# Fitting a nanobody to arsenate reductase

The starting design is a nanobody that brings all three of its CDR loops against a patch of helices and connecting loops on arsenate reductase. Every structure and binding outcome here comes from prediction, not from measurement. Residues are numbered sequentially along each chain, without an antibody numbering scheme.

Target: MTTVYGLKNCDTCKKATKWLDRFGVAYTFVDYREHTPAPDTLLEWAGKAGGFDALINKSSTTWRQLPDNKKTPGSEAEWKLLLREYPQLIRRPVVLTDDGTLSQGFSDNGFKARFAVG

Starting nanobody: EVQLVESGGGLVQPGGSLRLSCAASGFTIRYYIMAWFRQAPGKEREGVSGIRAYDGTTYYADSVKGRFTISSDNAKNTVYLQMNSLRPEDTAVYYCARIAGPPKNPLDTEYYGYWGKGTLVTVSS

A model of the two together, with the target as the first chain:
């Protein structure tokens, strides 16, 4: 089972779901403002992404507008609080499959490699 | 408050072995990519090996494949580099590093923002 986390109005998320529809890949879409990831889920995502800094989009307007003290979380707990308050910081979409593999973003070649079936 | 402290460097003869340790504090290594880099005199710092501690995925420079093994112990918050079959060209200061952004290449210094002070490895007969 494939789960796509993101925001309903995100163009990259729409490209990802259109690709999955086109190639007949079943998935569930979760808007993470409506269903904010639990704290333990955020830890899992950070670990799979290679770090909290890797998980988020530091080029976003939301990030640039944060107070400086929120841009330097000093612990995993502070990172979890930040991302629950501002889930839009997470690079979209987050794509999870039942084998535990996580990816972020969309590219045709990346999805072909990940979802290619014999 | 992020600190990375390397140890285990020293003088060793060619063909010998050393095990480097990187003790991390101020963060939990399980949630980050960690890497070893090295810098020989007069050369640029280069990637040696990396590990995604969460699932154990490893990366190696071609020059060290089959000779070096990276590992982590999440309970001790420590990353290791087992260096076997050492050669004079492995002589360098070895640095432990933690990722600071999404890596396209986990052995590229560009993606690392937290560094230890280094430990010297000398391979000489």
């Amino acid at each position: 089972m494939t789960t796509v986390y993101g925001l309903k109005n995100c163009d990259t998320c729409k490209k990802a779901t259109k690709w999955l529809d086109r190639f007949g890949v079943a998935y569930t879409f979760v808007d993470y403002r409506e269903h904010t990831p639990a704290p333990d889920t955020l830890l899992e995502w950070a670990g799979k992404a290679g770090g909290f800094d890797a998980l988020i989009n530091k080029s976003s307007t939301t990030w640039r507008q944060l107070p400086d003290n929120k841009k330097t979380p000093g612990s995993e707990a502070e990172w979890k609080l930040l991302l629950r308050e501002y889930p839009q910081l997470i690079r979209r979409p987050v794509v999870l499959t039942d084998d535990g593999t996580l990816s972020q973003g969309f590219s045709d070649n990346g999805f072909k490699a990940r979802f290619a079936v014999g | 408050e992020v600190q990375l402290v390397e140890s285990g460097g020293g003088l060793v003869q060619p063909g010998g072995s050393l095990r480097l340790s990187c003790a991390a504090s101020g963060f939990t290594i399980r949630y980050y990519i960690m890497a070893w880099f090295r810098q020989a005199p007069g050369k640029e710092r280069e990637g040696v090996s990396g590990i995604r501690a969460y699932d154990g995925t490893t990366y190696y420079a071609d020059s060290v494949k089959g000779r070096f093994t990276i590992s982590s112990d999440n309970a001790k918050n420590t990353v290791y580099l087992q260096m076997n079959s050492l050669r004079p060209e492995d002589t360098a200061v070895y640095y432990c590093a933690r990722i600071a952004g999404p890596p396209k290449n986990p052995l590229d210094t560009e993606y690392y923002g937290y560094w230890g002070k280094g430990t010297l490895v000398t391979v000489s007969s």

In CDR1, Y31 and I33 make backbone hydrogen bonds to target G51 and G50, respectively, while T28 hydrogen-bonds to target E76. CDR2 rests R52 and Y54 against the target helix carrying K48. In CDR3, R98 forms a salt bridge with target D53, and P102 meets target A54 and R91. Each mutant is built from the best design so far, called the parent, and compared with it.

## The loops around the target helix

The first mutant combines Y31M, I99T and P102N. In the parent, Y31 lies against target L43, G47 and E76, I99 grazes target G50, and P102 rests on target A54 and R91. The takeaway is that predicted binding deteriorates sharply. No reliable pose emerges, and the edits are dropped. Losing the aromatic ring or the stiffness of proline could be responsible, but their effects cannot be separated here.

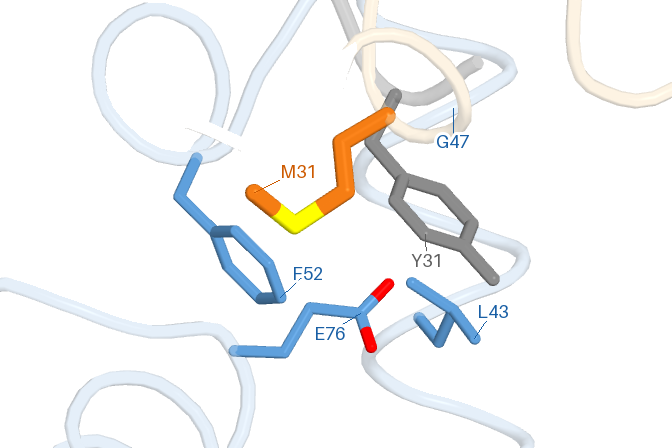
Y31M beside target L43, G47, F52 and E76, with the old side chain gray, the new one orange and target residues blue. Only one of the repeated predictions is pictured each time, with dashes for its possible hydrogen bonds; a bond that most other predictions lack is treated as absent in the text.

Next come F27K and A100Y. F27 lightly touches target E76, as A100 does target D53 and K58. In silico, affinity falls far below the parent's. The mutant has no dependable placement and is set aside. Lysine may remove hydrophobic support from CDR1, or tyrosine may crowd CDR3.

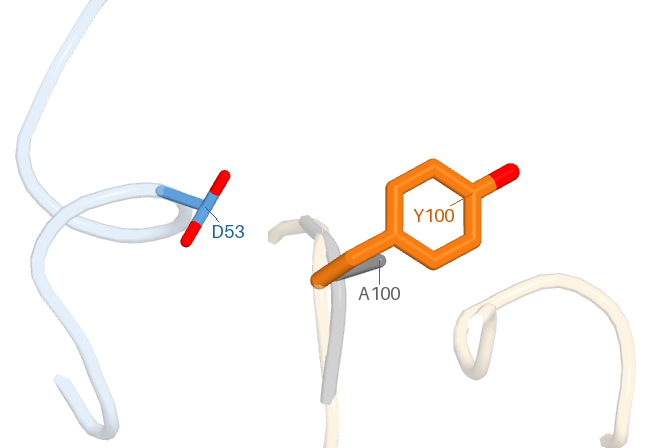
A100Y near target D53, with the mutant laid onto the parent's pose.

Y54V alters a single CDR2 residue, whose ring lies across target E44, G47 and K48. Following this edit, the modelled complex is much less stable, with no convincing pose, so tyrosine stays. Glycine leaves a shallow hollow on a helix that a flat ring can cover, and short, branched valine probably cannot span it.

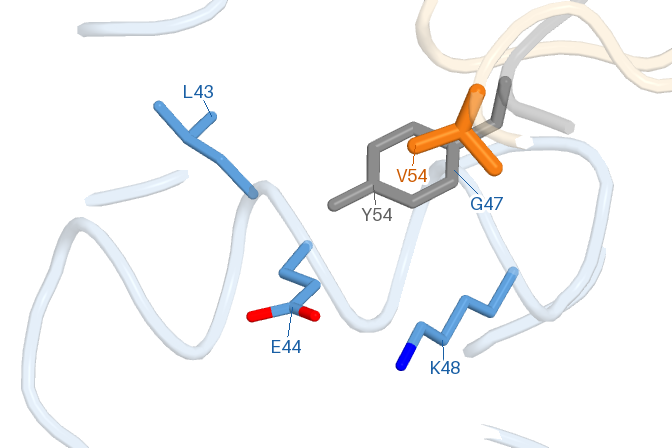
Y54V beside target L43, E44, G47 and K48.

I33K, Y54M and G101S change one residue in each loop. I33 sits against target G50, Y54 covers the target helix, and G101 brushes target D53 and A54. The result is a steep loss of predicted binding. With no trustworthy pose, none of the edits is kept. Flexible methionine may be a poor substitute for the ring, though a charged lysine beside the backbone hydrogen bond could also be costly.

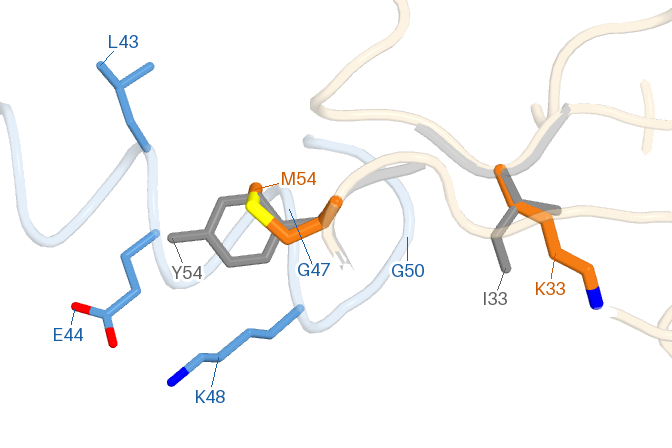
Y54M and I33K laid onto the parent's pose, near target L43, E44, G47, K48 and G50.

Y31T removes the ring that meets target L43, G47 and E76, at a position whose backbone bonds to target G51. Computed affinity declines greatly relative to the parent. The nanobody finds no clear seat, and Y31 is retained. Threonine has the same backbone groups and also carries a hydroxyl, which suggests that the reach and broad surface of tyrosine are what matter.

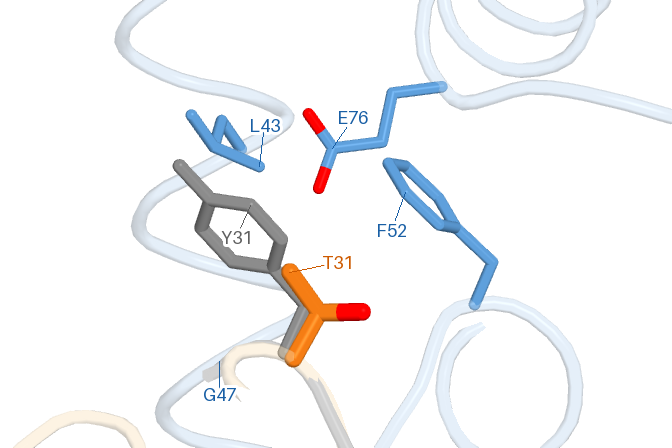
Y31T beside target L43, G47, F52 and E76.

Y54G deletes the side chain covering target E44, G47 and K48. After this edit, the complex is predicted to be far less stable. Its arrangement is uncertain, and the parent stands. Glycine has no side chain to clash, so this result supports the idea that valine, too, suffers from lost packing.

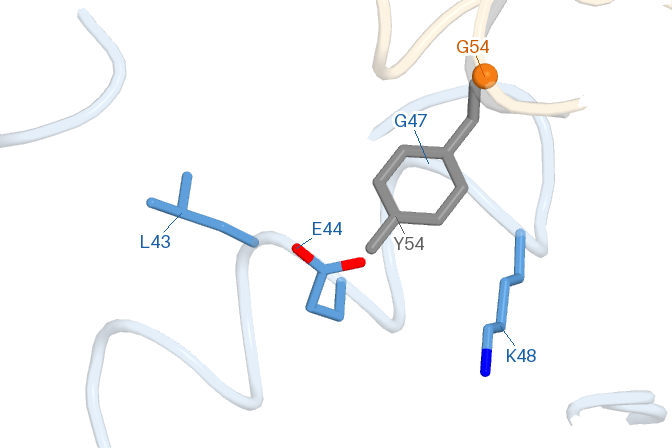
Y54G beside target L43, E44, G47 and K48.

## The CDR2 flank and CDR3

T57I replaces a CDR2 threonine that has no lasting contact with the target. The takeaway for this edit is that predicted binding improves, and the mutant becomes the parent. Isoleucine makes no steady contact either, so the contacts do not explain the gain.

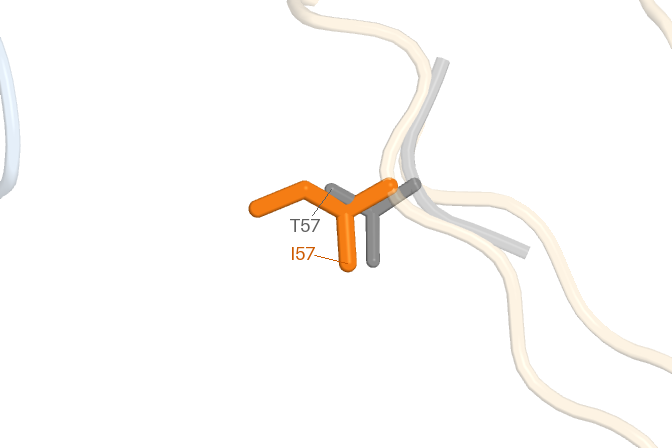
T57I, with no target residue close enough to be drawn.

G101A and E110R both fall in CDR3, where G101 skims target D53 and A54 and E110 has no regular partner on the target. In silico, affinity improves over the parent, and both edits are carried forward. A101 makes the same light contacts, and R110 gains no steady ones. Alanine may stiffen the loop, or the charge reversal may act at a distance, but neither edit can be credited alone.

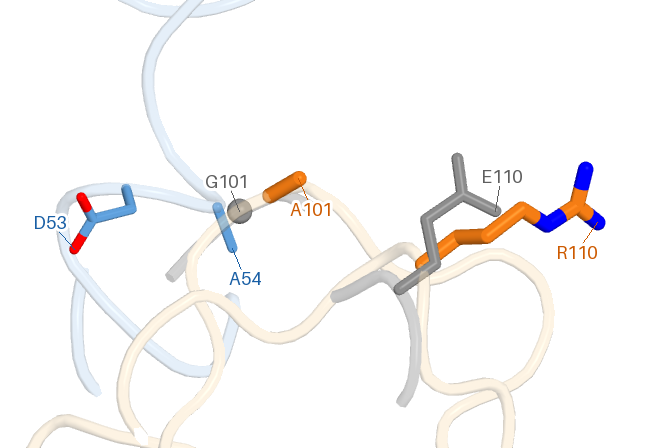
G101A and E110R, shown with target D53 and A54.

The next mutant carries Y54F, A100S and P102A. Y54 lies on the target helix, A100 grazes target D53 and K58, and P102 meets target A54 and R91. Following these edits, the modelled complex is less stable, and the parent is kept. F54 and S100 preserve the earlier contacts, while A102 rests on target A54 without reaching R91. That lost contact, the missing tyrosine hydroxyl or the polar serine might contribute in this combination.

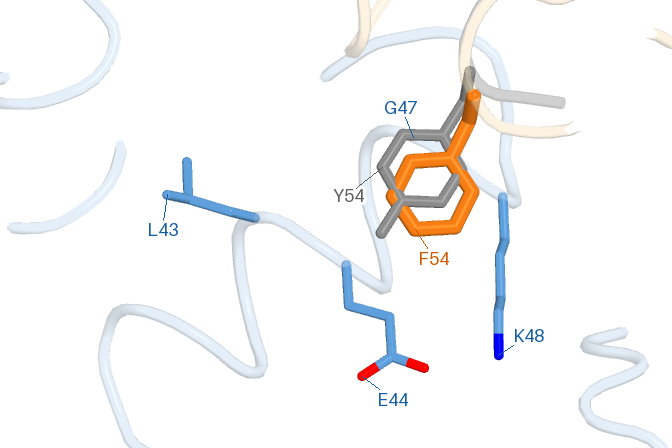
Y54F beside target L43, E44, G47 and K48.

## CDR1 and the target's glycine loop

Y31H is paired with A101F. Y31 contacts target L43, G47, G51 and E76, while A101 just reaches target D53 and A54. Here, predicted binding deteriorates severely. No credible pose remains, and both edits are discarded. The smaller, more polar histidine may pack less well than tyrosine, and phenylalanine may not fit where glycine and alanine do.

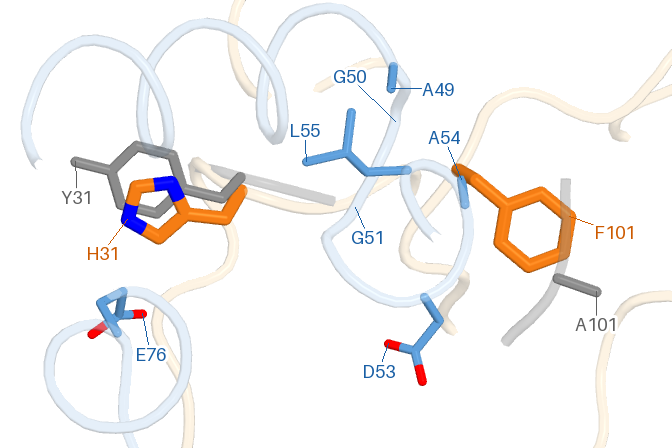
Y31H and A101F laid onto the parent's pose, with target A49, G50, G51, D53, A54, L55 and E76.

T28E, Y32N and A100N arrive together. T28 hydrogen-bonds to target E76, Y32 leans on target G51, and A100 brushes target D53 and K58. Computed affinity drops far below the parent's. The pose is unresolved, and the parent continues. Repulsion between the new glutamate and target E76 is a plausible cause, as is loss of the Y32 ring.

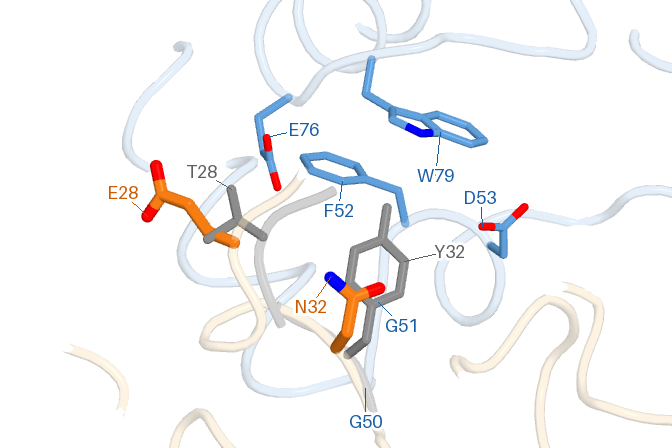
Y32N and T28E with target G50, G51, F52, D53, E76 and W79.

Another mutant joins I33N, I99L and P102A. I33 touches target G50 and bonds to its backbone, I99 skims target G50, G51 and D53, and P102 meets target A54 and R91. With these edits, the predicted complex is more stable, and all three enter the parent. N33 preserves both the packing and the backbone bond, L99 now sits against target G50, and A102 contacts both target A54 and R91. Leucine branches farther from the backbone than isoleucine, which may let it settle more closely on the glycine loop. That edit is not isolated, however, and P102A has now appeared in both a gain and a loss.

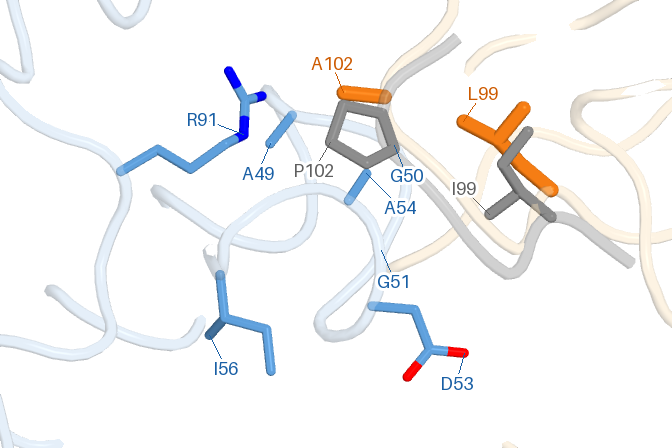
P102A and I99L with target A49, G50, G51, D53, A54, I56 and R91.

Y32A, Y54V and A100D follow. Y32 covers target G51, Y54 spans target E44, G47 and K48, and A100 grazes target D53. The upshot is that expected binding deteriorates greatly. The mutant lacks a reliable pose and is dropped. Y54V was damaging alone in an earlier parent and may suffice here, although removing another ring and placing an acid near target D53 could add to the cost.

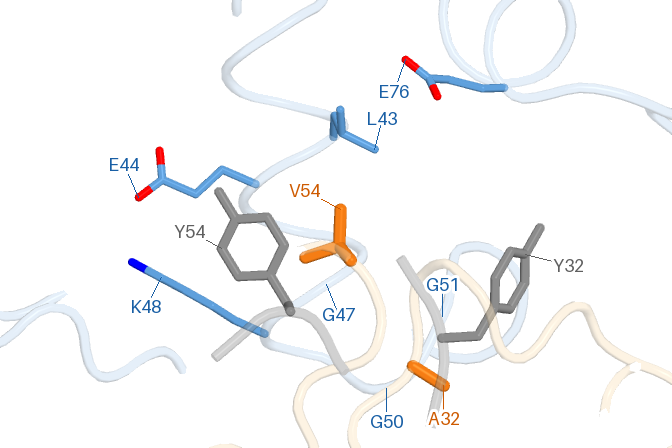
Y32A and Y54V with target L43, E44, G47, K48, G50, G51 and E76.

## Charged side chains in CDR2 and CDR3

N33S and R98D alter the residue bonded to target G50 and the arginine paired with target D53. In silico, affinity declines steeply from the parent's. No dependable arrangement is found, and neither edit is kept. Turning a salt bridge into a pair of like charges is the likelier cause, since serine can still offer a backbone bond, but its share is unknown.

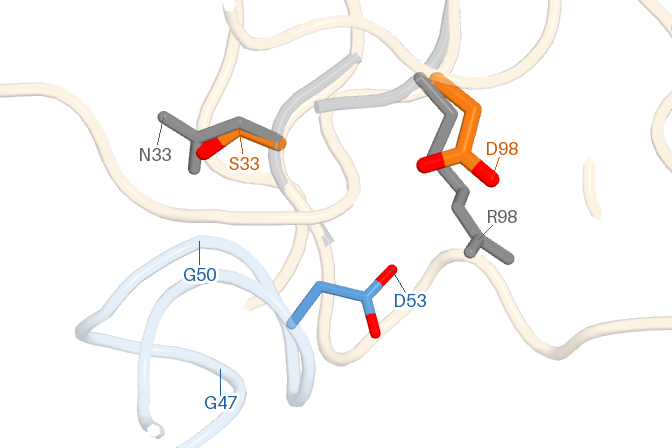
N33S and R98D laid onto the parent's pose, near target G47, G50 and D53.

R52Y, A102W and Y114K are made together. R52 lies against target K48 and hydrogen-bonds to its backbone, A102 meets target A54 and R91, and Y114 brushes target D53. Following these edits, the modelled complex is far less stable. It has no well-defined pose, so the parent remains. Tyrosine may forfeit the arginine's hydrogen bond, and tryptophan may overfill a site that accepts proline or alanine.

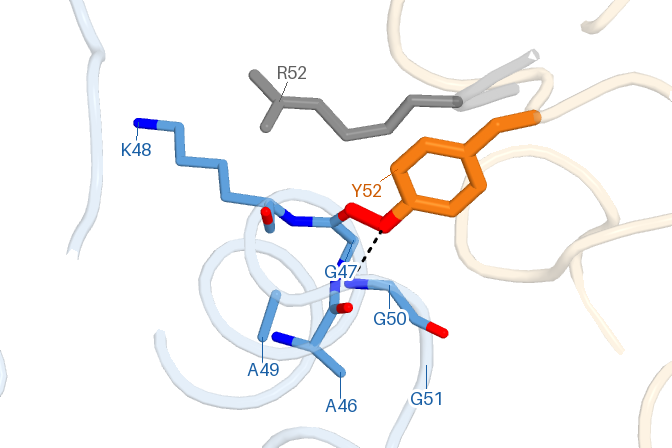
R52Y beside target A46, G47, K48, A49, G50 and G51.

K104D reverses the charge of a CDR3 residue with no persistent target contact. The takeaway is that predicted binding holds about steady, and the parent is unchanged. Aspartate also finds no regular partner, suggesting that charge at this position matters little to the interface.

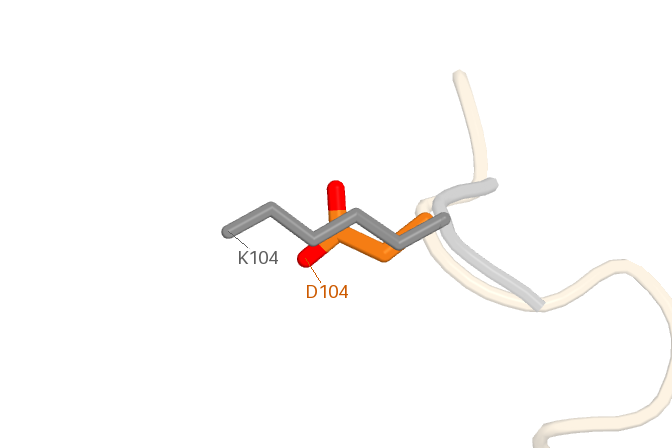
K104D, with no target residue near enough to be drawn.

R52Y on its own replaces the arginine that touches target K48 and bonds to its backbone. Computed affinity falls far short of the parent's, and arginine is retained. Y52 still contacts target K48, but the hydrogen bond is gone and the nanobody sits in a different pose. The long, flexible arginine probably helps set the orientation by reaching a backbone carbonyl.

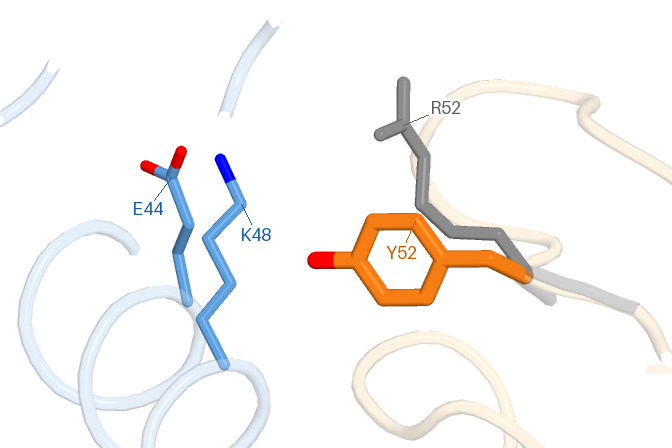
R52Y near target E44 and K48, with the parent laid onto the mutant's pose.

## The interface as a whole

The best design is the parent established by I33N, I99L and P102A, which also carries T57I, G101A and E110R. It is predicted to bind far better than the starting nanobody, although confidence in its modelled interface is only moderate.

Final nanobody: EVQLVESGGGLVQPGGSLRLSCAASGFTIRYYNMAWFRQAPGKEREGVSGIRAYDGITYYADSVKGRFTISSDNAKNTVYLQMNSLRPEDTAVYYCARLAAAPKNPLDTRYYGYWGKGTLVTVSS

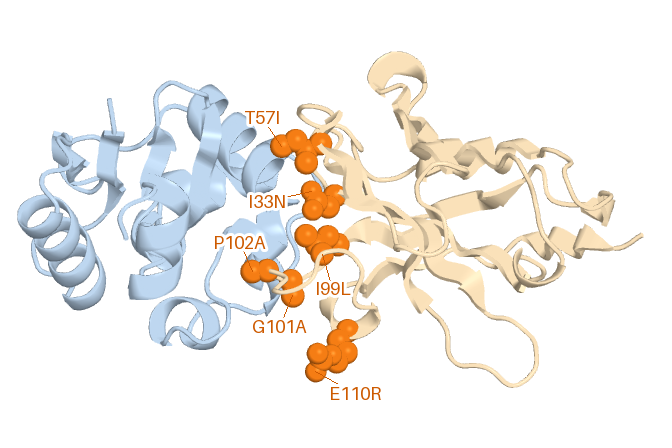
The whole final complex, with the target pale blue, the nanobody pale orange and side chains that differ from the start as orange spheres.

The predictions favor a binder that covers the target's glycine-rich surface and anchors itself with polar contacts nearby. Single edits give the clearest support to tyrosines at binder positions 31 and 54, both lying against target G47, and to arginine at 52, reaching the backbone of target K48. Binder positions 31 and 33 also pair their backbones with target G51 and G50, and either isoleucine or asparagine can serve at 33.

Combined edits offer weaker support for keeping T28 beside target E76, Y32 on target G51 and R98 opposite target D53, and for placing L99 against target G50. They also favor compact residues at binder positions 100 to 102, all alanine in the best design. The predictions argue against shrinking the interface tyrosines or exchanging R52 for tyrosine and, less certainly, against adding bulky rings to that compact CDR3 stretch or placing acids beside target D53 and E76.